The target is a DUF86 domain-containing protein.

Target sequence: MKNDIVYIKHIIDSIEKIESYTDQLGKEGFIKSGLIQDAVIRNLEIIGEATKNISIEFRKEHQGIPWRNMAGLRDVLIHDYFGVDLEIVWNVVEKELSKVKIELIDLI

Starting antibody Fv, numbered sequentially along each chain: VH: QVQLQQPGTDLVKPGASVKLSCKASGYPITNLYNHWVKQRPGQGLEWIGNINPYNGRTNQNEKFKNKATLTVDKSSSTAYMHLSSLTSEDSAVYYCAINYDDDSYWGQGTTLTVSS VL: DIVMTQSQKFMSTSVGDRVSVTCKASQNVFNQVAWYQQKPGQSPKALIYSASNRLSGVPDRFTGSGSGTDFTLTISDVQSEDLTEYFCEQNFFLSTTFGGGTKLEIK

The two are predicted to dock like this:
Amino acid sequence: MKNDIVYIKHIIDSIEKIESYTDQLGKEGFIKSGLIQDAVIRNLEIIGEATKNISIEFRKEHQGIPWRNMAGLRDVLIHDYFGVDLEIVWNVVEKELSKVKIELIDLI
Amino acid sequence: QVQLQQPGTDLVKPGASVKLSCKASGYPITNLYNHWVKQRPGQGLEWIGNINPYNGRTNQNEKFKNKATLTVDKSSSTAYMHLSSLTSEDSAVYYCAINYDDDSYWGQGTTLTVSS
Amino acid sequence: DIVMTQSQKFMSTSVGDRVSVTCKASQNVFNQVAWYQQKPGQSPKALIYSASNRLSGVPDRFTGSGSGTDFTLTISDVQSEDLTEYFCEQNFFLSTTFGGGTKLEIK
């Protein structure tokens, strides 16, 4: 609904911030930069929280979007900061976020 | 009722190509990704890829990147998978499937036989 | 990519028993695992989503558990119709892979 679009725009904005922070960086550079790691993780948490605020009806109508993965990012990252797996974070940044963004842009 | 209709069998020669179909009914096709899955006799399930029918974008298993091409025809509510350069390793049942409301809905599968 | 391994291809059990089918992911997939049942000549049927959530109409004897890399489908009080094949599936983001399958057999 109309409120759902606001949360989708927030998710897109956070993805774009992550893309900006990691532009030209590569996996090894990401693993060595605590500042970039913190900025990326914060934006993944924002994505997760915004996803949880999208209505169930909207998510059911667009089930190609990985809503559960996106919502789960916050729970994983917050639950176990000793267990944050930087390899998984980088995999999401490198392989998944741009694809998700493109799909979300079509919804606004 | 959500349904995915697939032809039951197809027989083709090595080196040829084939286009398998999956006709959707009982739901709006535009918002649900169509998945394709391969199962060789007596073996497990192998995900080939999916397609977003709204925009035609695909996500594919890299193993099938040069074997399978996924398309959708919105006007007929039909998803297609084109398989090229067929060999005996392509003989299998091919399912189409969607995920909806936490459940999955599968076609009955097309049995493809690649034989001289 | 993410490999899902079901180390036991065949497991023997009896009606009334408790059996556990295991699945291991090559990397952390959080709880993004589903379990499917496939009877001979039929399409797969989903039993469990998000590692532990039972789909509507699936009997209480089916229980999913685990997170991260190690996942288990447990069948308590095995019935004769349960003696068939089970697959795990990871659906982490936009890709998916299946385990190799585990066939439950009588004795």

All structures here, and all verdicts on whether binding rises, falls or holds, come from computation rather than measurement.

With heavy-chain R57K and light-chain F93I, predicted binding weakens. In the starting design, our first baseline, Arg57 forms salt bridges with target Glu103 and Asp106, while Phe93 lies against a largely nonpolar patch including target Pro66, Leu73, Val92 and Val100. Lysine keeps the charge but offers fewer hydrogen bonds, and isoleucine covers less surface. The variant cannot be placed reliably, so either could be responsible.

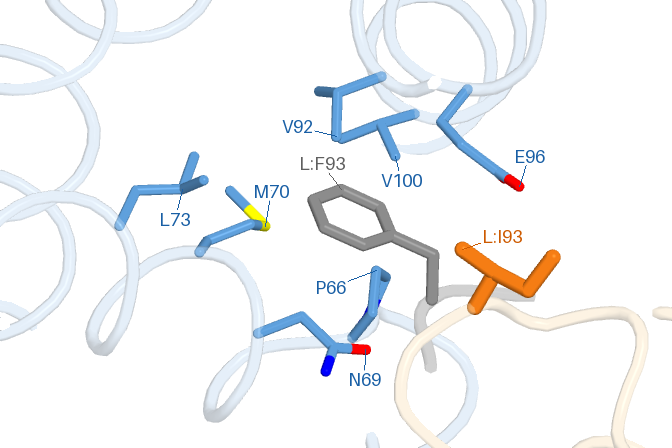
Light-chain F93I, overlaid on the baseline pose near target Pro66, Leu73 and Val100, with the old side chain gray, the new one orange and target residues blue. These views use one predicted model apiece and draw its polar contacts as dashes; the text follows the consensus of the predictions, so the two can differ.

Heavy-chain L32I, R57E and Y100D plus light-chain Y49M versus the baseline: weaker predicted binding. The pose is again uncertain. Charge reversal at position 57 is a plausible cause, since glutamate would face the acidic pair that arginine attracts. However, the other substitutions alter residues touching target Gln63 and Arg68, and may contribute.

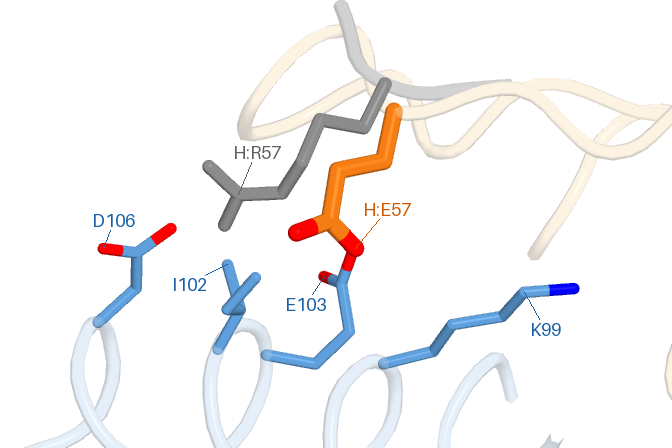
Heavy-chain R57E, overlaid on the baseline pose near target Glu103 and Asp106.

When heavy-chain P28L and light-chain N91Q are introduced, modelled binding improves, and both are carried forward. Heavy-chain position 28 makes no lasting target contact with either residue. Light-chain Asn91 grazes target Asn69, and the longer glutamine also brushes Arg68. These faint contacts do not explain the gain.

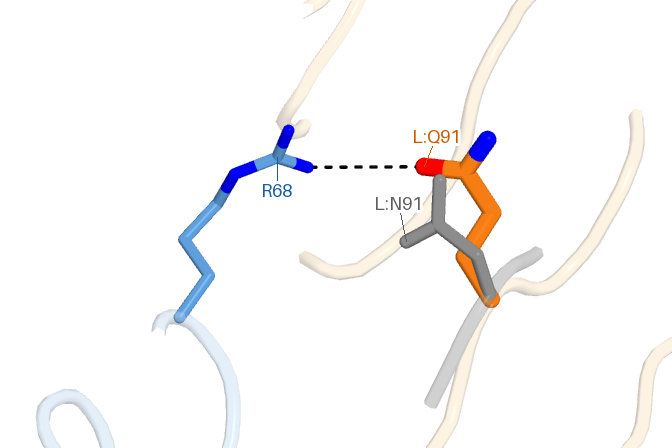
Light-chain N91Q beside target Arg68.

The heavy-chain N31F and N55R variant shows greatly reduced predicted binding. In the baseline, Asn31 rests against target His62 and shares a backbone hydrogen bond with Gly64, while Asn55 hydrogen-bonds to Glu103 and Asp106. Bulkier residues may not fit these close polar contacts, although no dependable pose emerges to confirm this.

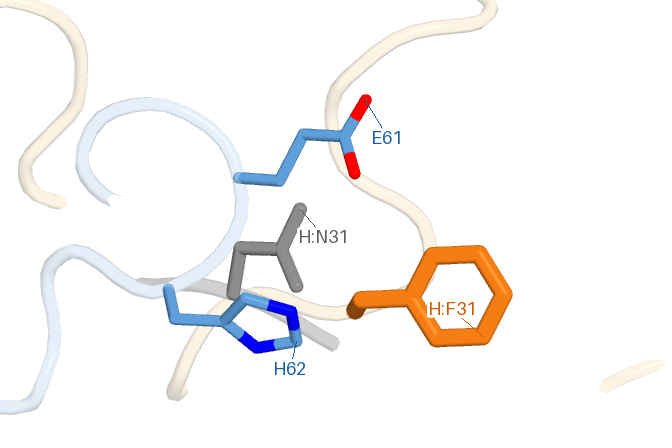
Heavy-chain N31F near target Glu61 and His62.

With light-chain N28W and F93L, computed binding falls sharply. Tryptophan adds considerable bulk where Asn28 meets target Ile88, and leucine removes the ring spanning the nonpolar patch. The new contacts cannot be modelled confidently. Both aliphatic replacements of Phe93 have now fared poorly, suggesting that the ring matters, though neither is tested alone.

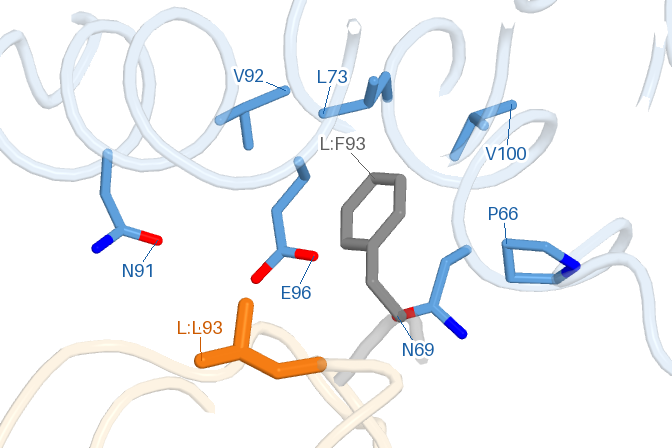
Light-chain F93L, overlaid on the baseline pose near target Pro66, Leu73 and Val92.

Light-chain F30L versus the baseline: stronger predicted binding, so Leu30 is kept. Both side chains contact target Leu73, Val76 and Ile88. With the partners unchanged, the reason is unclear, but the smaller, flexible leucine may settle more comfortably against this aliphatic surface.

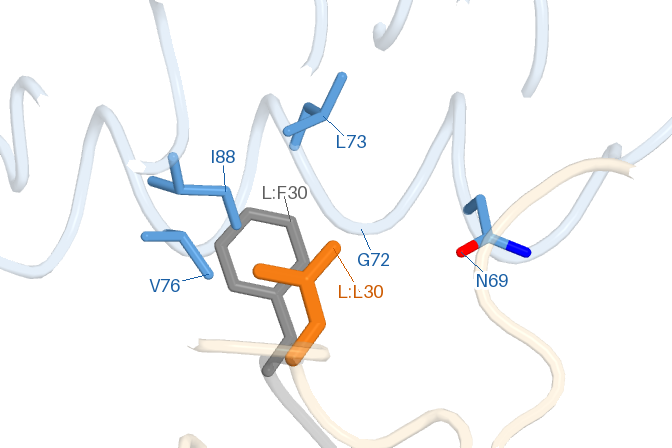
Light-chain F30L beside target Leu73, Val76 and Ile88.

When light-chain Y49E is introduced, modelled binding weakens. This framework tyrosine only skims target Arg68, whereas glutamate forms a salt bridge with it. A new ion pair need not be a net gain: it may fail to repay the cost of stripping water from both charges, or the tyrosine may help support neighboring loops.

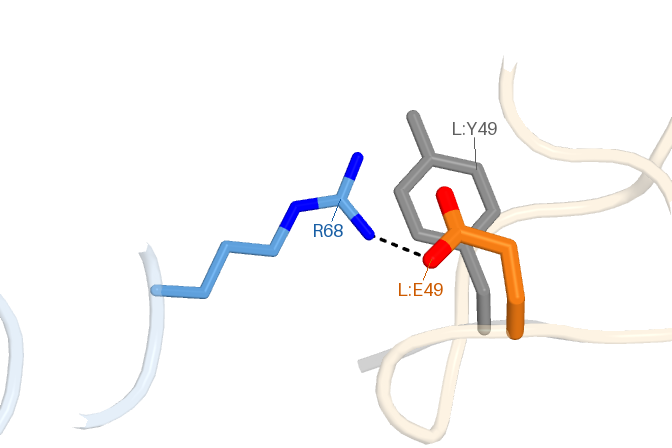
Light-chain Y49E beside target Arg68.

The light-chain Q32M variant shows reduced predicted binding. Gln32 rests against target Asn69, and methionine contacts both Asn69 and Arg68. The extra contact does not explain the decline. Losing an amide beside these polar residues may carry a cost in this baseline.

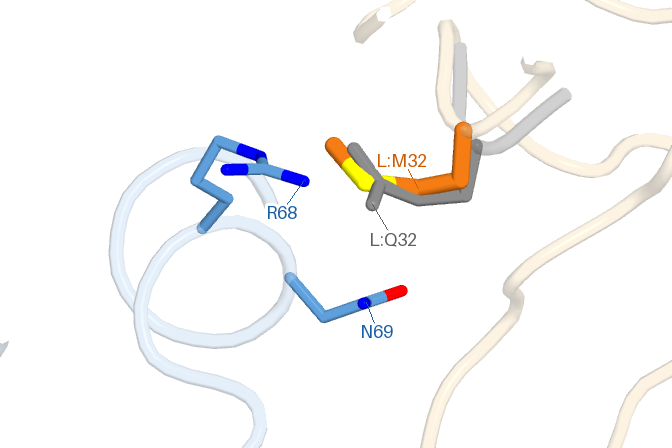
Light-chain Q32M beside target Arg68 and Asn69.

With heavy-chain Y100E and light-chain L30I, computed binding drops steeply. Glu100 keeps little of the tyrosine's contact with target Gln63, and Ile30 no longer reaches target Leu73. Heavy-chain Asp101 trades its bonds to target Lys60 and Gln63 for a salt bridge with Arg68, and heavy-chain Tyr33 loses its hydrogen bond to Glu103. Adding an acid beside heavy-chain Asp101 and Asp102 may disturb CDR-H3, though the two substitutions cannot be separated.

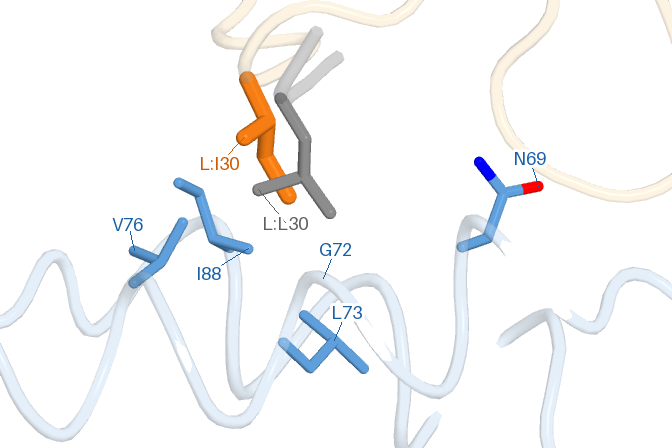
Light-chain L30I beside target Leu73, Val76 and Ile88.

Heavy-chain Y54I plus light-chain L94I versus the baseline: weaker predicted binding. Ile54 gives up the tyrosine's faint contact with target Asp106. Ile94 keeps target Lys99 and gains Val100 but loses Pro66, perhaps because it branches closer to the backbone. Heavy-chain Asn55 also loses its hydrogen bond to target Glu103.

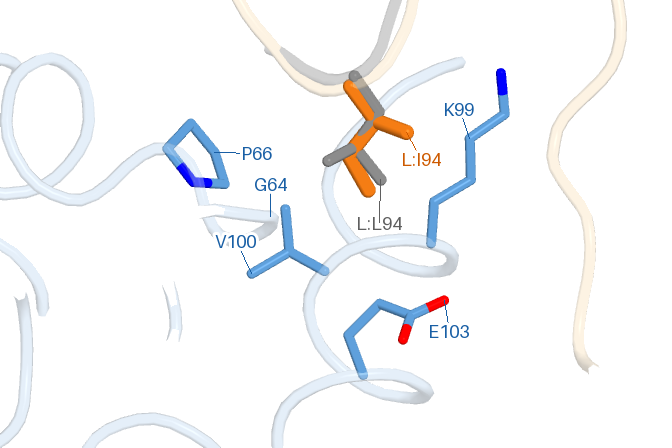
Light-chain L94I among target Pro66, Lys99 and Val100.

When light-chain L94F is introduced, modelled binding improves, and Phe94 joins the baseline. The ring retains leucine's contacts with target Pro66 and Lys99 and extends to Val100 and Glu103. It probably helps by covering more nonpolar surface, including the hydrocarbon stems of the charged side chains.

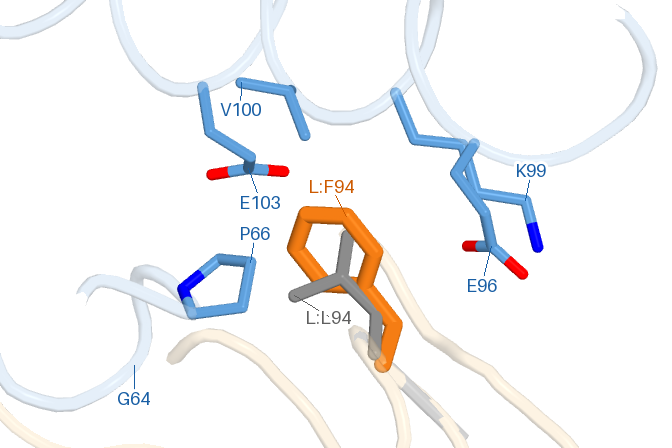
Light-chain L94F among target Pro66, Lys99, Val100 and Glu103.

The heavy-chain N52L and Y54R variant shows improved predicted binding and becomes the baseline. Leu52 gives up a hydrogen bond to target Glu103, while Arg54 only brushes Asp106 and Leu107. Heavy-chain Asn31 regains contacts with target His62 and Gly64. Extra positive charge near the acidic pair may help, but neither substitution can be credited alone.

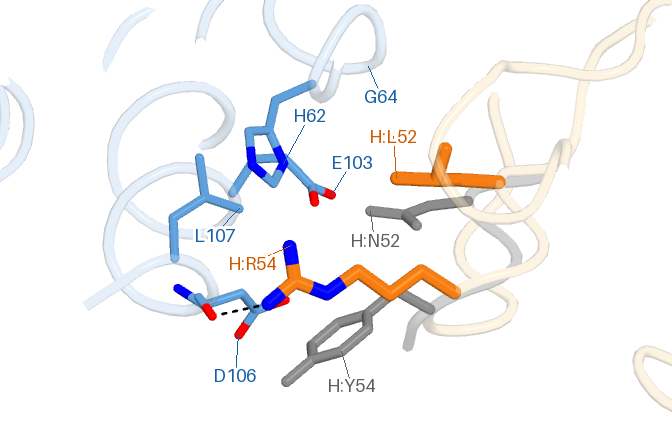
Heavy-chain N52L and Y54R near target Gly64, Glu103, Asp106 and Leu107.

With heavy-chain L32Q and R57I plus light-chain Y49R and F94I, computed binding weakens greatly. Ile57 cannot form the salt bridges to target Glu103 and Asp106, and Ile94 holds only Lys99, losing Pro66 and Val100. Heavy-chain Gln32 loosens the contact with target Gln63, and light-chain Arg49 loses touch with the like-charged Arg68. Several of these losses probably add up.

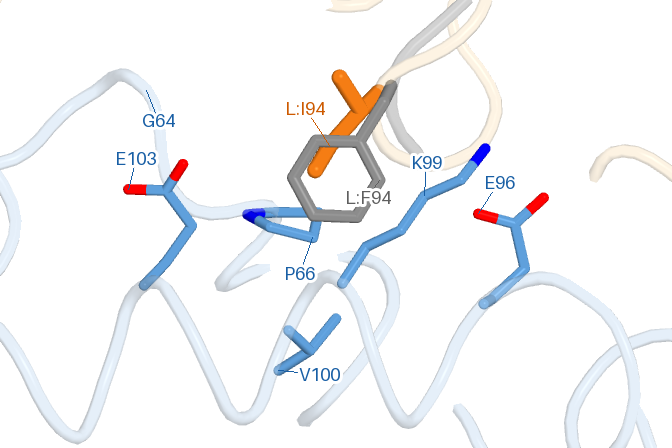
Light-chain F94I near target Pro66, Lys99 and Val100.

Heavy-chain N31Q and Y100K versus the baseline: about equivalent predicted binding, and neither is adopted here. Gln31 preserves the hydrogen bonds to the backbone of target Glu61 and Gly64, shifting its packing from His62 to Glu61. Lys100 makes less contact with target Gln63 than tyrosine does, but heavy-chain Asp101 gains a hydrogen bond there, which may compensate.

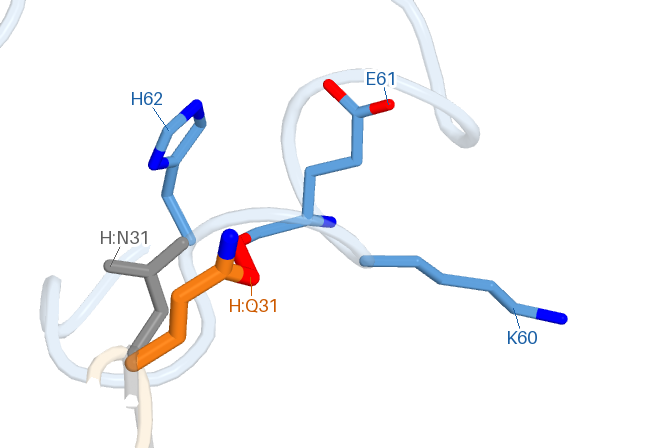
Heavy-chain N31Q beside target Lys60, Glu61 and His62.

When heavy-chain Y33W and Y100K and light-chain Q32M and F92D are introduced, modelled binding improves, and all are kept. Trp33 still lies against target Gly64 and adds a hydrogen bond to its backbone through the indole NH. Lys100 again only grazes Gln63, and Met32 preserves a contact with Arg68. Asp92 replaces a loosely engaged phenylalanine but sits near target Glu96, a possible repulsion. Elsewhere, heavy-chain Asn59 and Asp101 gain hydrogen bonds to target Lys99 and Gln63, respectively, while Asp101 loses its salt bridge to Lys60. Trp33 is a plausible contributor, but only the combination is shown to help. Q32M, unfavorable alone earlier, may be tolerated here or simply outweighed.

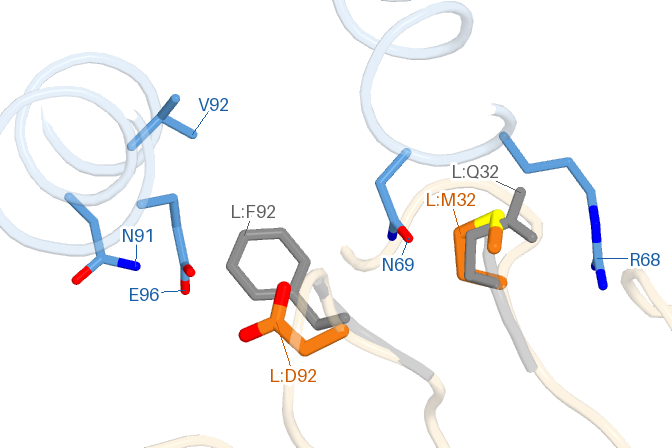
Light-chain F92D and Q32M near target Arg68, Asn69 and Glu96.

This design is the overall best, with far stronger predicted binding than the start and a confidently modelled interface. It carries heavy-chain P28L, Y33W, N52L, Y54R and Y100K, and light-chain F30L, Q32M, N91Q, F92D and L94F.

Final sequence: VH: QVQLQQPGTDLVKPGASVKLSCKASGYLITNLWNHWVKQRPGQGLEWIGNILPRNGRTNQNEKFKNKATLTVDKSSSTAYMHLSSLTSEDSAVYYCAINKDDDSYWGQGTTLTVSS VL: DIVMTQSQKFMSTSVGDRVSVTCKASQNVLNMVAWYQQKPGQSPKALIYSASNRLSGVPDRFTGSGSGTDFTLTISDVQSEDLTEYFCEQQDFFSTTFGGGTKLEIK

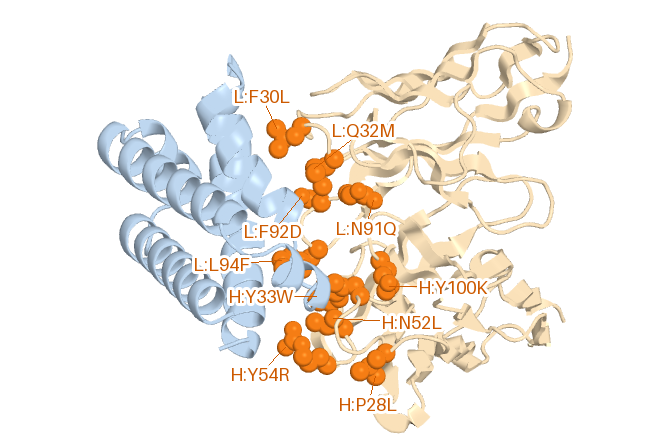
The final complex, with the target pale blue, the antibody pale orange and the side chains that differ from the start shown as orange spheres.

Against this target, the predictions favor nonpolar packing from the light chain and polar bonds from the heavy chain. Light-chain Phe93 and Phe94 cover the surface around target Pro66 and Val100, while leucine suits light-chain position 30 near target Val76. Only Phe94 and Leu30 show their benefit as single substitutions.

On the heavy chain, the predictions favor positive charge and hydrogen-bond donors facing target Glu103 and Asp106. In the final model, Arg54 and Arg57 both form salt bridges with this pair, supported by Asn55. Heavy-chain Trp33 and an amide at position 31 engage the target backbone at Gly64 and Glu61, while heavy-chain Asp101 and Asp102 hold target Gln63 and Arg68.

The predictions disfavor replacing heavy-chain Arg57 or light-chain Phe93, adding bulk at heavy-chain positions 31 and 55, placing an acid at heavy-chain position 100, and using isoleucine at light-chain positions 30 or 94, though all these warnings come from combined substitutions. Glutamate at light-chain position 49 is disfavored on its own, despite the salt bridge it creates.